Client: My target is a DNA alkylation repair enzyme from Lactobacillales, or possibly one domain of it. The site spans helices and loops where aromatic side chains lie among lysines and arginines.

Target: MFEMKANKANQAPMARYMRNQFQFLGLKTPQRKAASKAFIQASKTVPVAKMMEEIAELYDRDEREYQYVAIDVADANVKRLSFKDVKTLTKYIQVKSWWDTVDTWRKVFGDFVVLHPDEKRAVFDLFYQHDNFWMRRVAILLQLLEKETLDTELLAKAIEYDIDTDEFFIQKAIGWALRNYSKFNPAWVRRFVAEHHLSKLAVREGTKYL

Starting 67-residue minibinder: GITAEEARERAKKTRAENPDDESLDRFLDKVEHLIDKEGDPEEAMEILDIFMKLGKDIFFDDDDENP

In silico complex, binder last:
Amino acid sequence: MFEMKANKANQAPMARYMRNQFQFLGLKTPQRKAASKAFIQASKTVPVAKMMEEIAELYDRDEREYQYVAIDVADANVKRLSFKDVKTLTKYIQVKSWWDTVDTWRKVFGDFVVLHPDEKRAVFDLFYQHDNFWMRRVAILLQLLEKETLDTELLAKAIEYDIDTDEFFIQKAIGWALRNYSKFNPAWVRRFVAEHHLSKLAVREGTKYL
Amino acid sequence: GITAEEARERAKKTRAENPDDESLDRFLDKVEHLIDKEGDPEEAMEILDIFMKLGKDIFFDDDDENP
Repeated sequence: MFEMKANKANQAPMARYMRNQFQFLGLKTPQRKAASKAFIQASKTVPVAKMMEEIAELYDRDEREYQYVAIDVADANVKRLSFKDVKTLTKYIQVKSWWDTVDTWRKVFGDFVVLHPDEKRAVFDLFYQHDNFWMRRVAILLQLLEKETLDTELLAKAIEYDIDTDEFFIQKAIGWALRNYSKFNPAWVRRFVAEHHLSKLAVREGTKYL
Repeated sequence: GITAEEARERAKKTRAENPDDESLDRFLDKVEHLIDKEGDPEEAMEILDIFMKLGKDIFFDDDDENP
């Protein structure tokens, strides 16, 4: 059974940073990556169905770092995933949800979309207009790290759906997406801000570089 | 205990003292949200202190996109 050694000194502050919602081993990212390296490497040679079982088992554990390792397993194997596998993995956005896991899962789905640009719309549709706002946060941020390849129609749809949503994590995501894209298409972002009644938070964040 | 007003002043001062720290600026929006919407200024200040002390690689790799 895969286990990582706790670092007691960091348990309380790491838990407090996540508002005491989760138990922590106390492993910062460099220590967690070192402790899980062999496990993640071994995951690359097991059948995908077995890898999915390992992700599920890690997600059931109490200690938060095991959910981070589960996501790292998915990302290390993203080239081996089908769209059906990605669809299955999106359920974890709604399990033990907080920004730490949601945004890390977003990276996995973003990486999949970069590898499979013809499936971007299908992946986007898994999150778009979902009842759960964490899923919708992923719709807004799916293309976060893209530059010239960003699909402005999808970005606009995601933002427009949630433009009036009174949820900090949604308005922050809107601002973040606009800010990042403004580095590559400032004219589009300026026009979008001018043509929409965005929240104060989204405007402040989204126009920071303009 | 710290009051919401005192916590807001600390957050405002921290932002003003670090005008070029984009990661801190984005993080302070979370702090202000905790003060104003969640009603726990002590927790907000503890979380700010943790961010300032332990830094950005607690939870993620060297990723410029860490909120």

Consultant: All the structures and binding changes here are computed, with nothing measured experimentally. The binder meets the site mainly through its second and third helices and its tail loop.

Client: In that tail, Phe59 touches the target's Met14, Tyr17, Met18, Phe24 and Tyr68. What does Phe59Ile do?

Consultant: Computed binding goes up sharply, making this the running best. Ile59 keeps target Tyr17, Met18 and Tyr68, and neighbouring Ile58 now reaches Tyr17 too. A smaller, branched hydrophobe may seat the loop better.

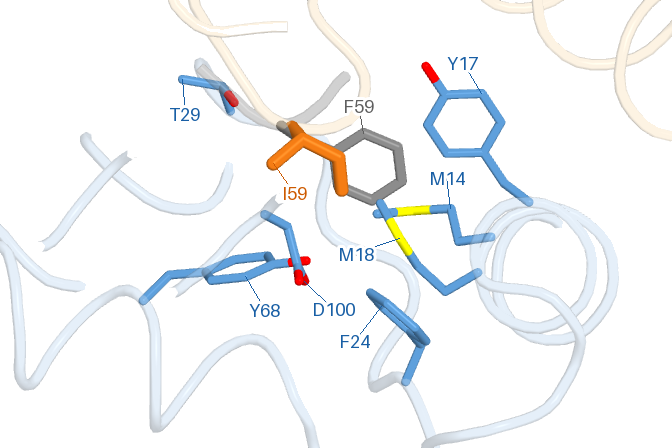
Phe59Ile (old side chain gray, new orange) among target residues (blue) including Tyr17, Met18 and Tyr68. These views use one predicted model apiece and draw its polar contacts as dashes; the text follows the consensus of the predictions, so the two can differ.

Client: And Asp25Trp + Glu38Ser + Ile58Trp? The acids pair with target Lys208 and Arg19, while Ile58 rests on target Met14 and Tyr17.

Consultant: That is expected to reduce affinity greatly. No reliable pose emerges, so lost salt bridges and crowding are only guesses.

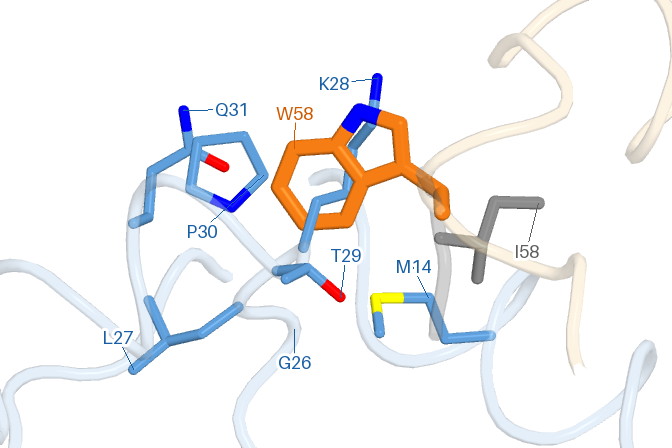
Ile58Trp, overlaid on the earlier pose, near target Met14, Lys28 and Thr29.

Client: Arg26, in helix 2, sits near the target's similarly charged Arg179. What about Arg26His?

Consultant: Computed binding holds steady, so Arg26 stays. Histidine hydrogen-bonds to target Lys172, Arg179 and Glu205, without evident benefit.

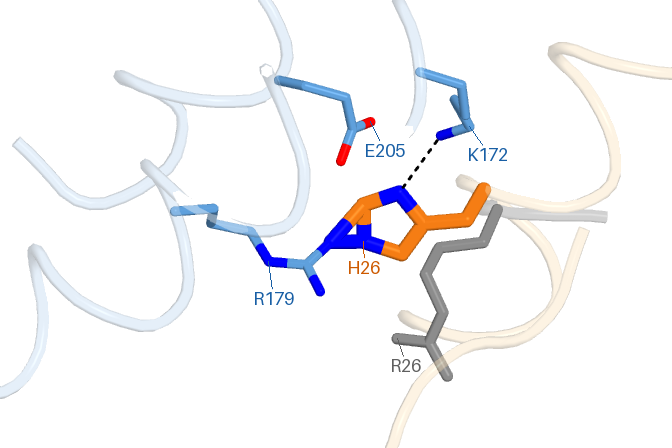
Arg26His beside target Lys172, Arg179 and Glu205.

Client: Glu65Ile? This tail glutamate only grazes target Leu145 and Asn180.

Consultant: It is expected to enhance affinity and is carried forward. Ile65 lies against target Trp99 and Asp103, probably giving the tail a hydrophobic anchor.

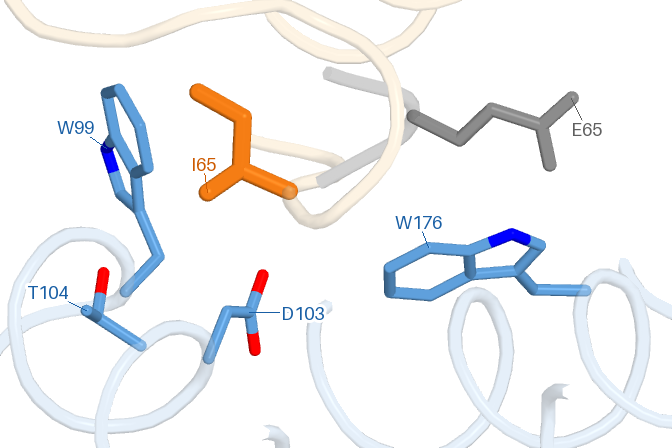
Glu65Ile near target Trp99 and Asp103, with the old binder overlaid on the new pose.

Client: Asp29Glu? In helix 2, Asp29 pairs with target Lys172 and Arg204, touches Phe168 and Leu201, and lies near Glu205.

Consultant: Computed binding goes down. Both salt bridges survive, but the longer acid presses against target Glu205, suggesting charge repulsion.

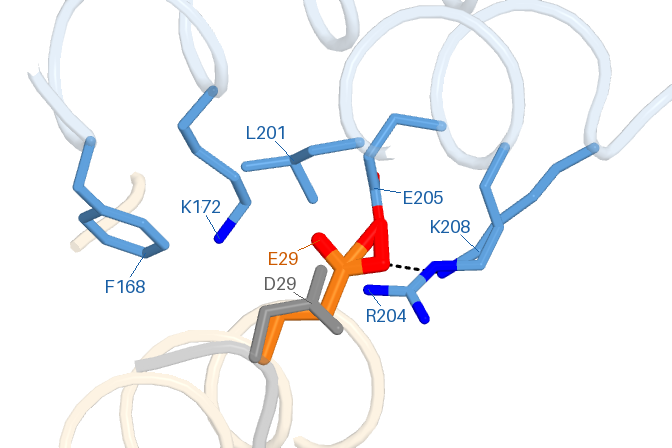
Asp29Glu with target Lys172, Arg204 and Glu205.

Client: What of Asp29Thr + Ile58Leu + Asp64Glu? Besides Asp29's contacts, that involves Ile58 on target Met14 and Tyr17, and Asp64 on target Lys107.

Consultant: Predicted affinity is about the same, and none is kept. Leu58 and Glu64 retain those partners, while the new threonine hydrogen-bonds to target Arg204 and Glu205.

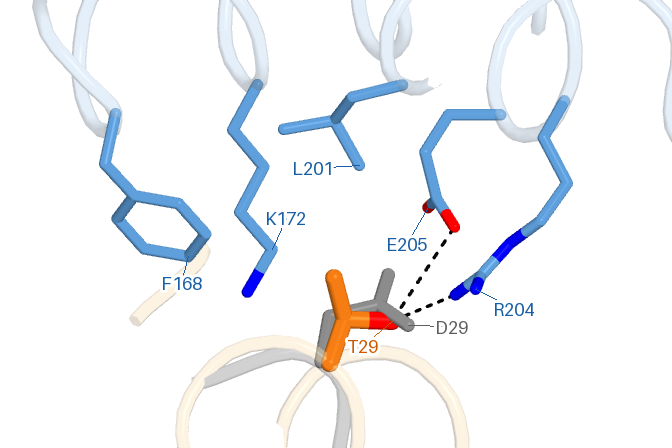
Asp29Thr with target Lys172, Arg204 and Glu205.

Client: And Asp29Thr alone, replacing the partner of target Lys172 and Arg204?

Consultant: Computed binding stays level, so Asp29 remains. The same hydrogen bonds form, and binder Glu32 pairs with target Arg204, perhaps offsetting the lost salt bridges.

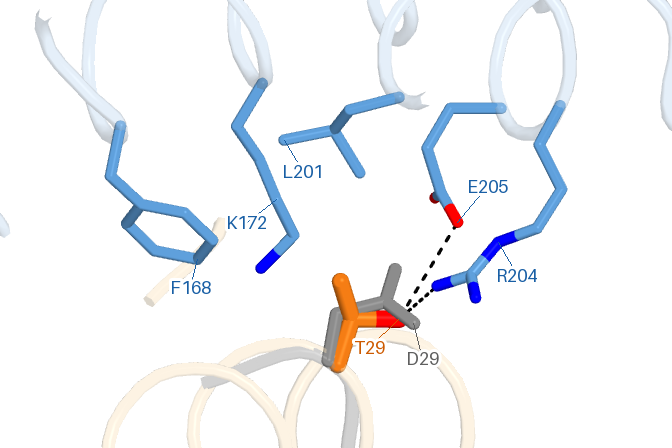
Asp29Thr amid target Phe168, Lys172, Arg204 and Glu205.

Client: Lys30Phe + Phe60Ser? Lys30, in helix 2, touches target Phe168 near positive Arg19. Phe60, in the tail, contacts target Tyr68, Asp100 and Thr104.

Consultant: Computed binding goes up, and both join the running best. Phe30 meets target Phe168 and Phe169. Ser60 keeps only a backbone hydrogen bond to target Thr29, while binder Ile59 gains target Trp99 and Asp100. Aromatic packing, less repulsion or a resettled tail could each contribute.

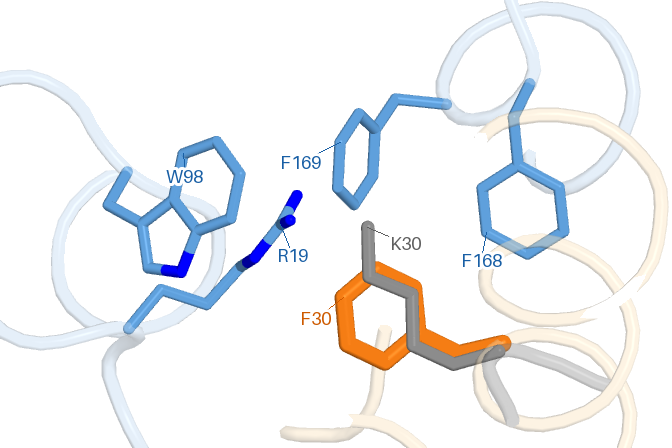
Lys30Phe near target Arg19, Phe168 and Phe169.

Client: In helix 3, Glu43 pairs with target Arg16 and Arg19, and Ile50 touches target Pro13, Arg16 and Tyr17. How does Glu43Trp + Ile50Phe fare?

Consultant: The pair is expected to reduce affinity. Both rings keep those neighbours, but the salt bridges vanish. Lost charge pairing is a plausible cause, though bulk at 50 may also matter.

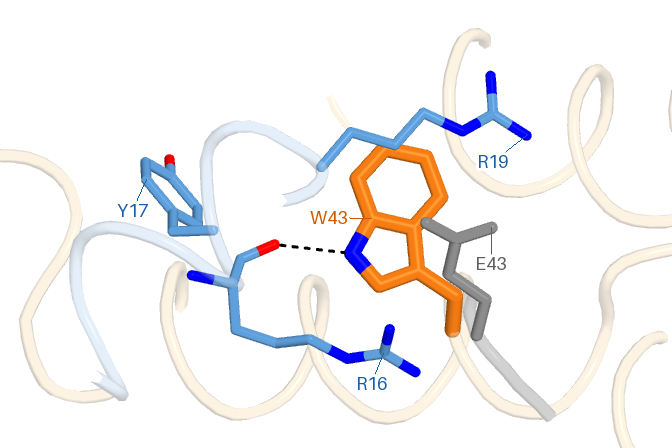
Glu43Trp beside target Arg16, Tyr17 and Arg19.

Client: Glu46Gln, on the same helix? Glu46 also pairs with target Arg16.

Consultant: Computed binding hardly moves, so Glu46 stays. Glutamine still leans on that arginine, suggesting this salt bridge is dispensable.

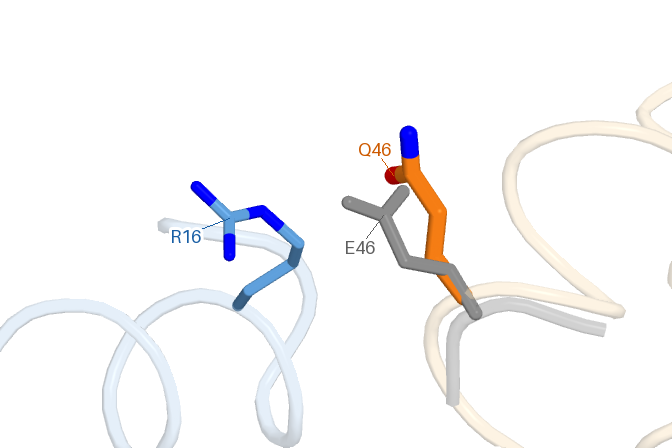
Glu46Gln beside target Arg16.

Client: Arg26Leu + Asp57Leu + Ile65Val? Arg26 contacts target Lys172 and Arg179; Asp57, target Lys28 and Thr29; Ile65, target Trp99, Asp103 and Thr104.

Consultant: No real shift in affinity is predicted, and the running best stands. Leu26 adds target Trp176, Leu57 trades target Lys28 for Pro30, and Val65 loses target Thr104. Gains and losses may cancel.

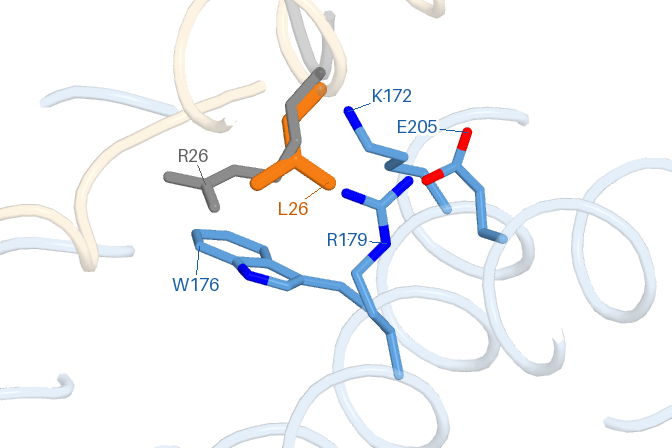
Arg26Leu with target Lys172, Trp176 and Arg179.

Client: Asp64Asn? In the tail, Asp64 now touches target Leu144, Leu145 and Trp176.

Consultant: This leaves computed binding much as it is and isn't kept. Asn64 moves to target Arg106 and Lys107, so the tail may have comparable alternative placements.

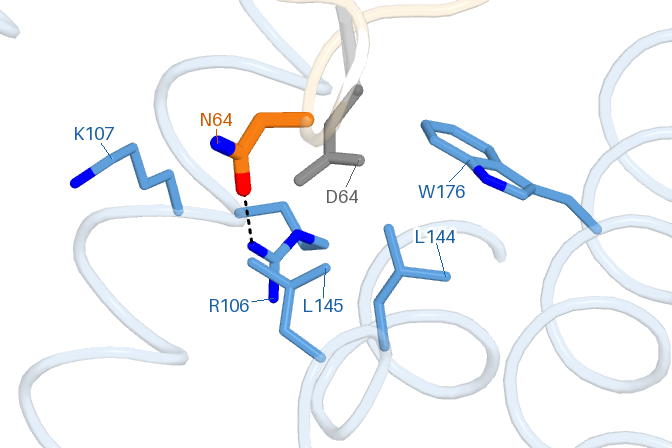
Asp64Asn among target Arg106, Lys107, Leu145 and Trp176.

Client: What about Asp29Gln, at the acid bridging target Lys172 and Arg204?

Consultant: Predicted affinity is similar, and Asp29 stays. Glutamine loses the bridges but keeps the packing and hydrogen-bonds to target Glu205. It matches glutamate in length, so glutamate's problem is probably where it puts its charge.

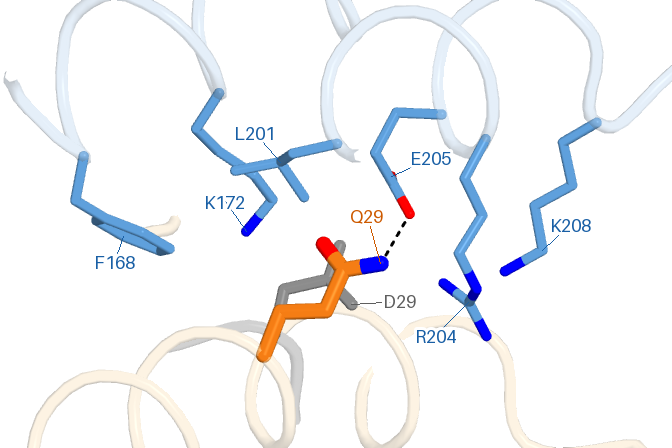
Asp29Gln with target Phe168, Lys172 and Glu205.

Client: Glu38Asp + Asp64Arg? Glu38 pairs with target Arg19, and Asp64 lies on target Leu144, Leu145 and Trp176.

Consultant: Computed binding is essentially unchanged, and neither is adopted. Asp38 preserves the salt bridge, while Arg64 touches only target Leu145. Position 64 seems indifferent to charge.

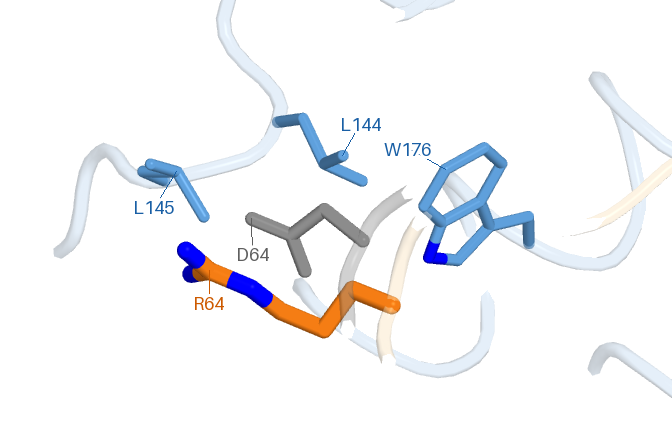
Asp64Arg near target Leu144, Leu145 and Trp176.

Client: Asp57Val + Asp61Leu? In the tail, Asp57 contacts target Lys28 and Thr29, and Asp61 pairs with target Lys33.

Consultant: Expected affinity stays about level, so both acids remain. Val57 adds target Pro30, and Leu61 swaps its salt bridge for contact with target Thr29. Position 57 keeps its backbone hydrogen bonds, which may explain its tolerance.

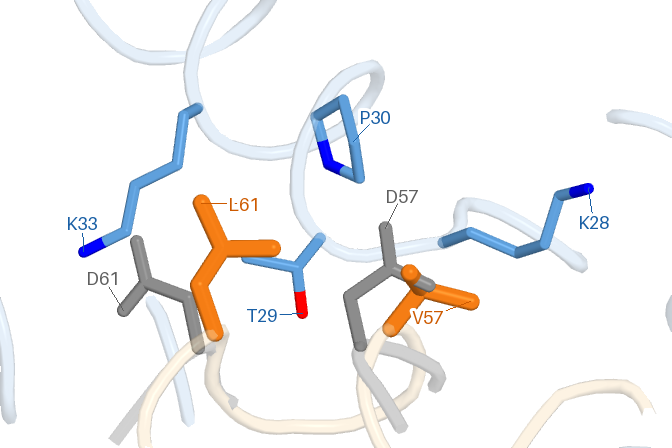
Asp57Val + Asp61Leu along target Lys28, Thr29, Pro30 and Lys33.

Client: Arg26His + Asp29Thr + Phe51Arg? Arg26 contacts target Lys172 and Arg179, Asp29 bridges target Lys172 and Arg204, and Phe51, in helix 3, touches target Tyr17.

Consultant: Together they are expected to enhance affinity, giving a new running best. His26 hydrogen-bonds to target Lys172 and Trp176, binder Thr29 to target Arg204 and Glu205, and Arg51 to target Tyr17. Binder Glu22, Asp25 and Glu32 gain salt bridges to target Lys183, Arg179 and Arg204, respectively. The first two changes are neutral singly in earlier designs, so the gain could reflect Arg51 or the combination.

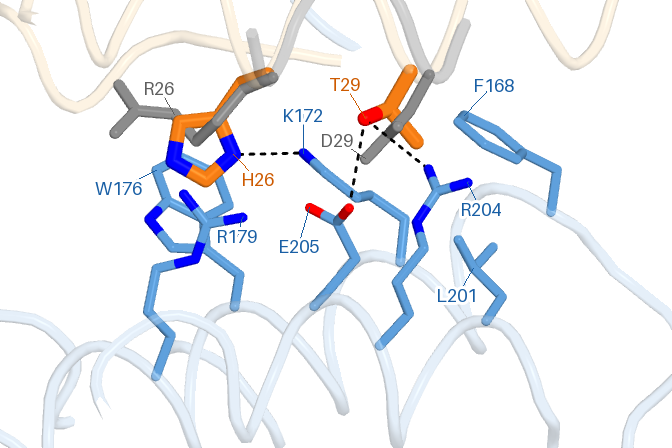
Arg26His + Asp29Thr among target Lys172, Trp176, Arg204 and Glu205.

Client: Asn66Ala? Asn66 touches target Trp176 and makes backbone hydrogen bonds with target Asp103 and Arg137.

Consultant: Computed binding barely differs, so Asn66 stays. Alanine keeps all those contacts, suggesting the amide adds little.

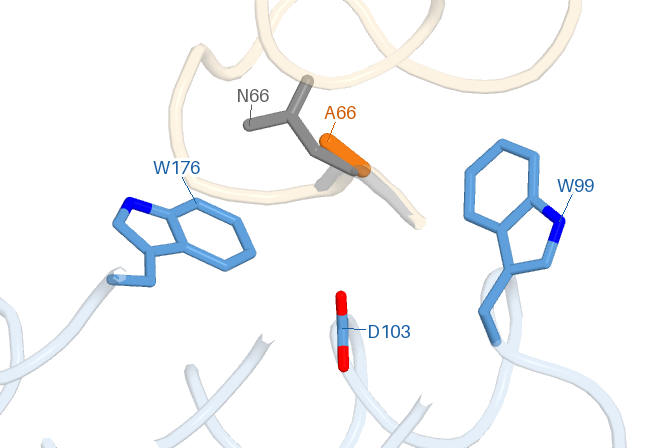
Asn66Ala near target Trp99, Asp103 and Trp176.

Client: Which design is best overall?

Consultant: The one carrying Arg26His + Asp29Thr + Lys30Phe + Phe51Arg + Phe59Ile + Phe60Ser + Glu65Ile, with computed binding far above the start.

Its sequence: GITAEEARERAKKTRAENPDDESLDHFLTFVEHLIDKEGDPEEAMEILDIRMKLGKDIISDDDDINP

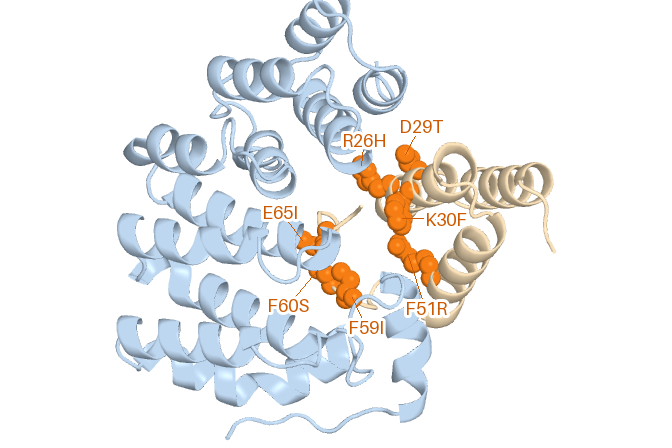
The final complex, with the target pale blue, the binder pale orange and side chains differing from the start as orange spheres.

Client: So what does this target want from a binder?

Consultant: The predictions favor branched hydrophobes in the tail: isoleucine at 59, against target Met18 and Tyr68, and at 65, against target Trp99. Each is supported by a single change. With support only from combinations, they also favor phenylalanine at 30 beside target Phe168 and Phe169, serine at 60, and hydrogen-bonding side chains at 26, 29 and 51.

Around these, hydrophobic binder residues 27, 47, 50 and 58 cover target Tyr17, and acids at 22, 25, 32, 38 and 43 meet the target's lysines and arginines. Binder positions 46, 57, 61, 64 and 66 tolerate the replacements tried. The predictions argue against glutamate at 29, near target Glu205, and against combinations that strip acids from 25, 38 or 43 while adding bulky aromatics at 25, 43, 50 or 58.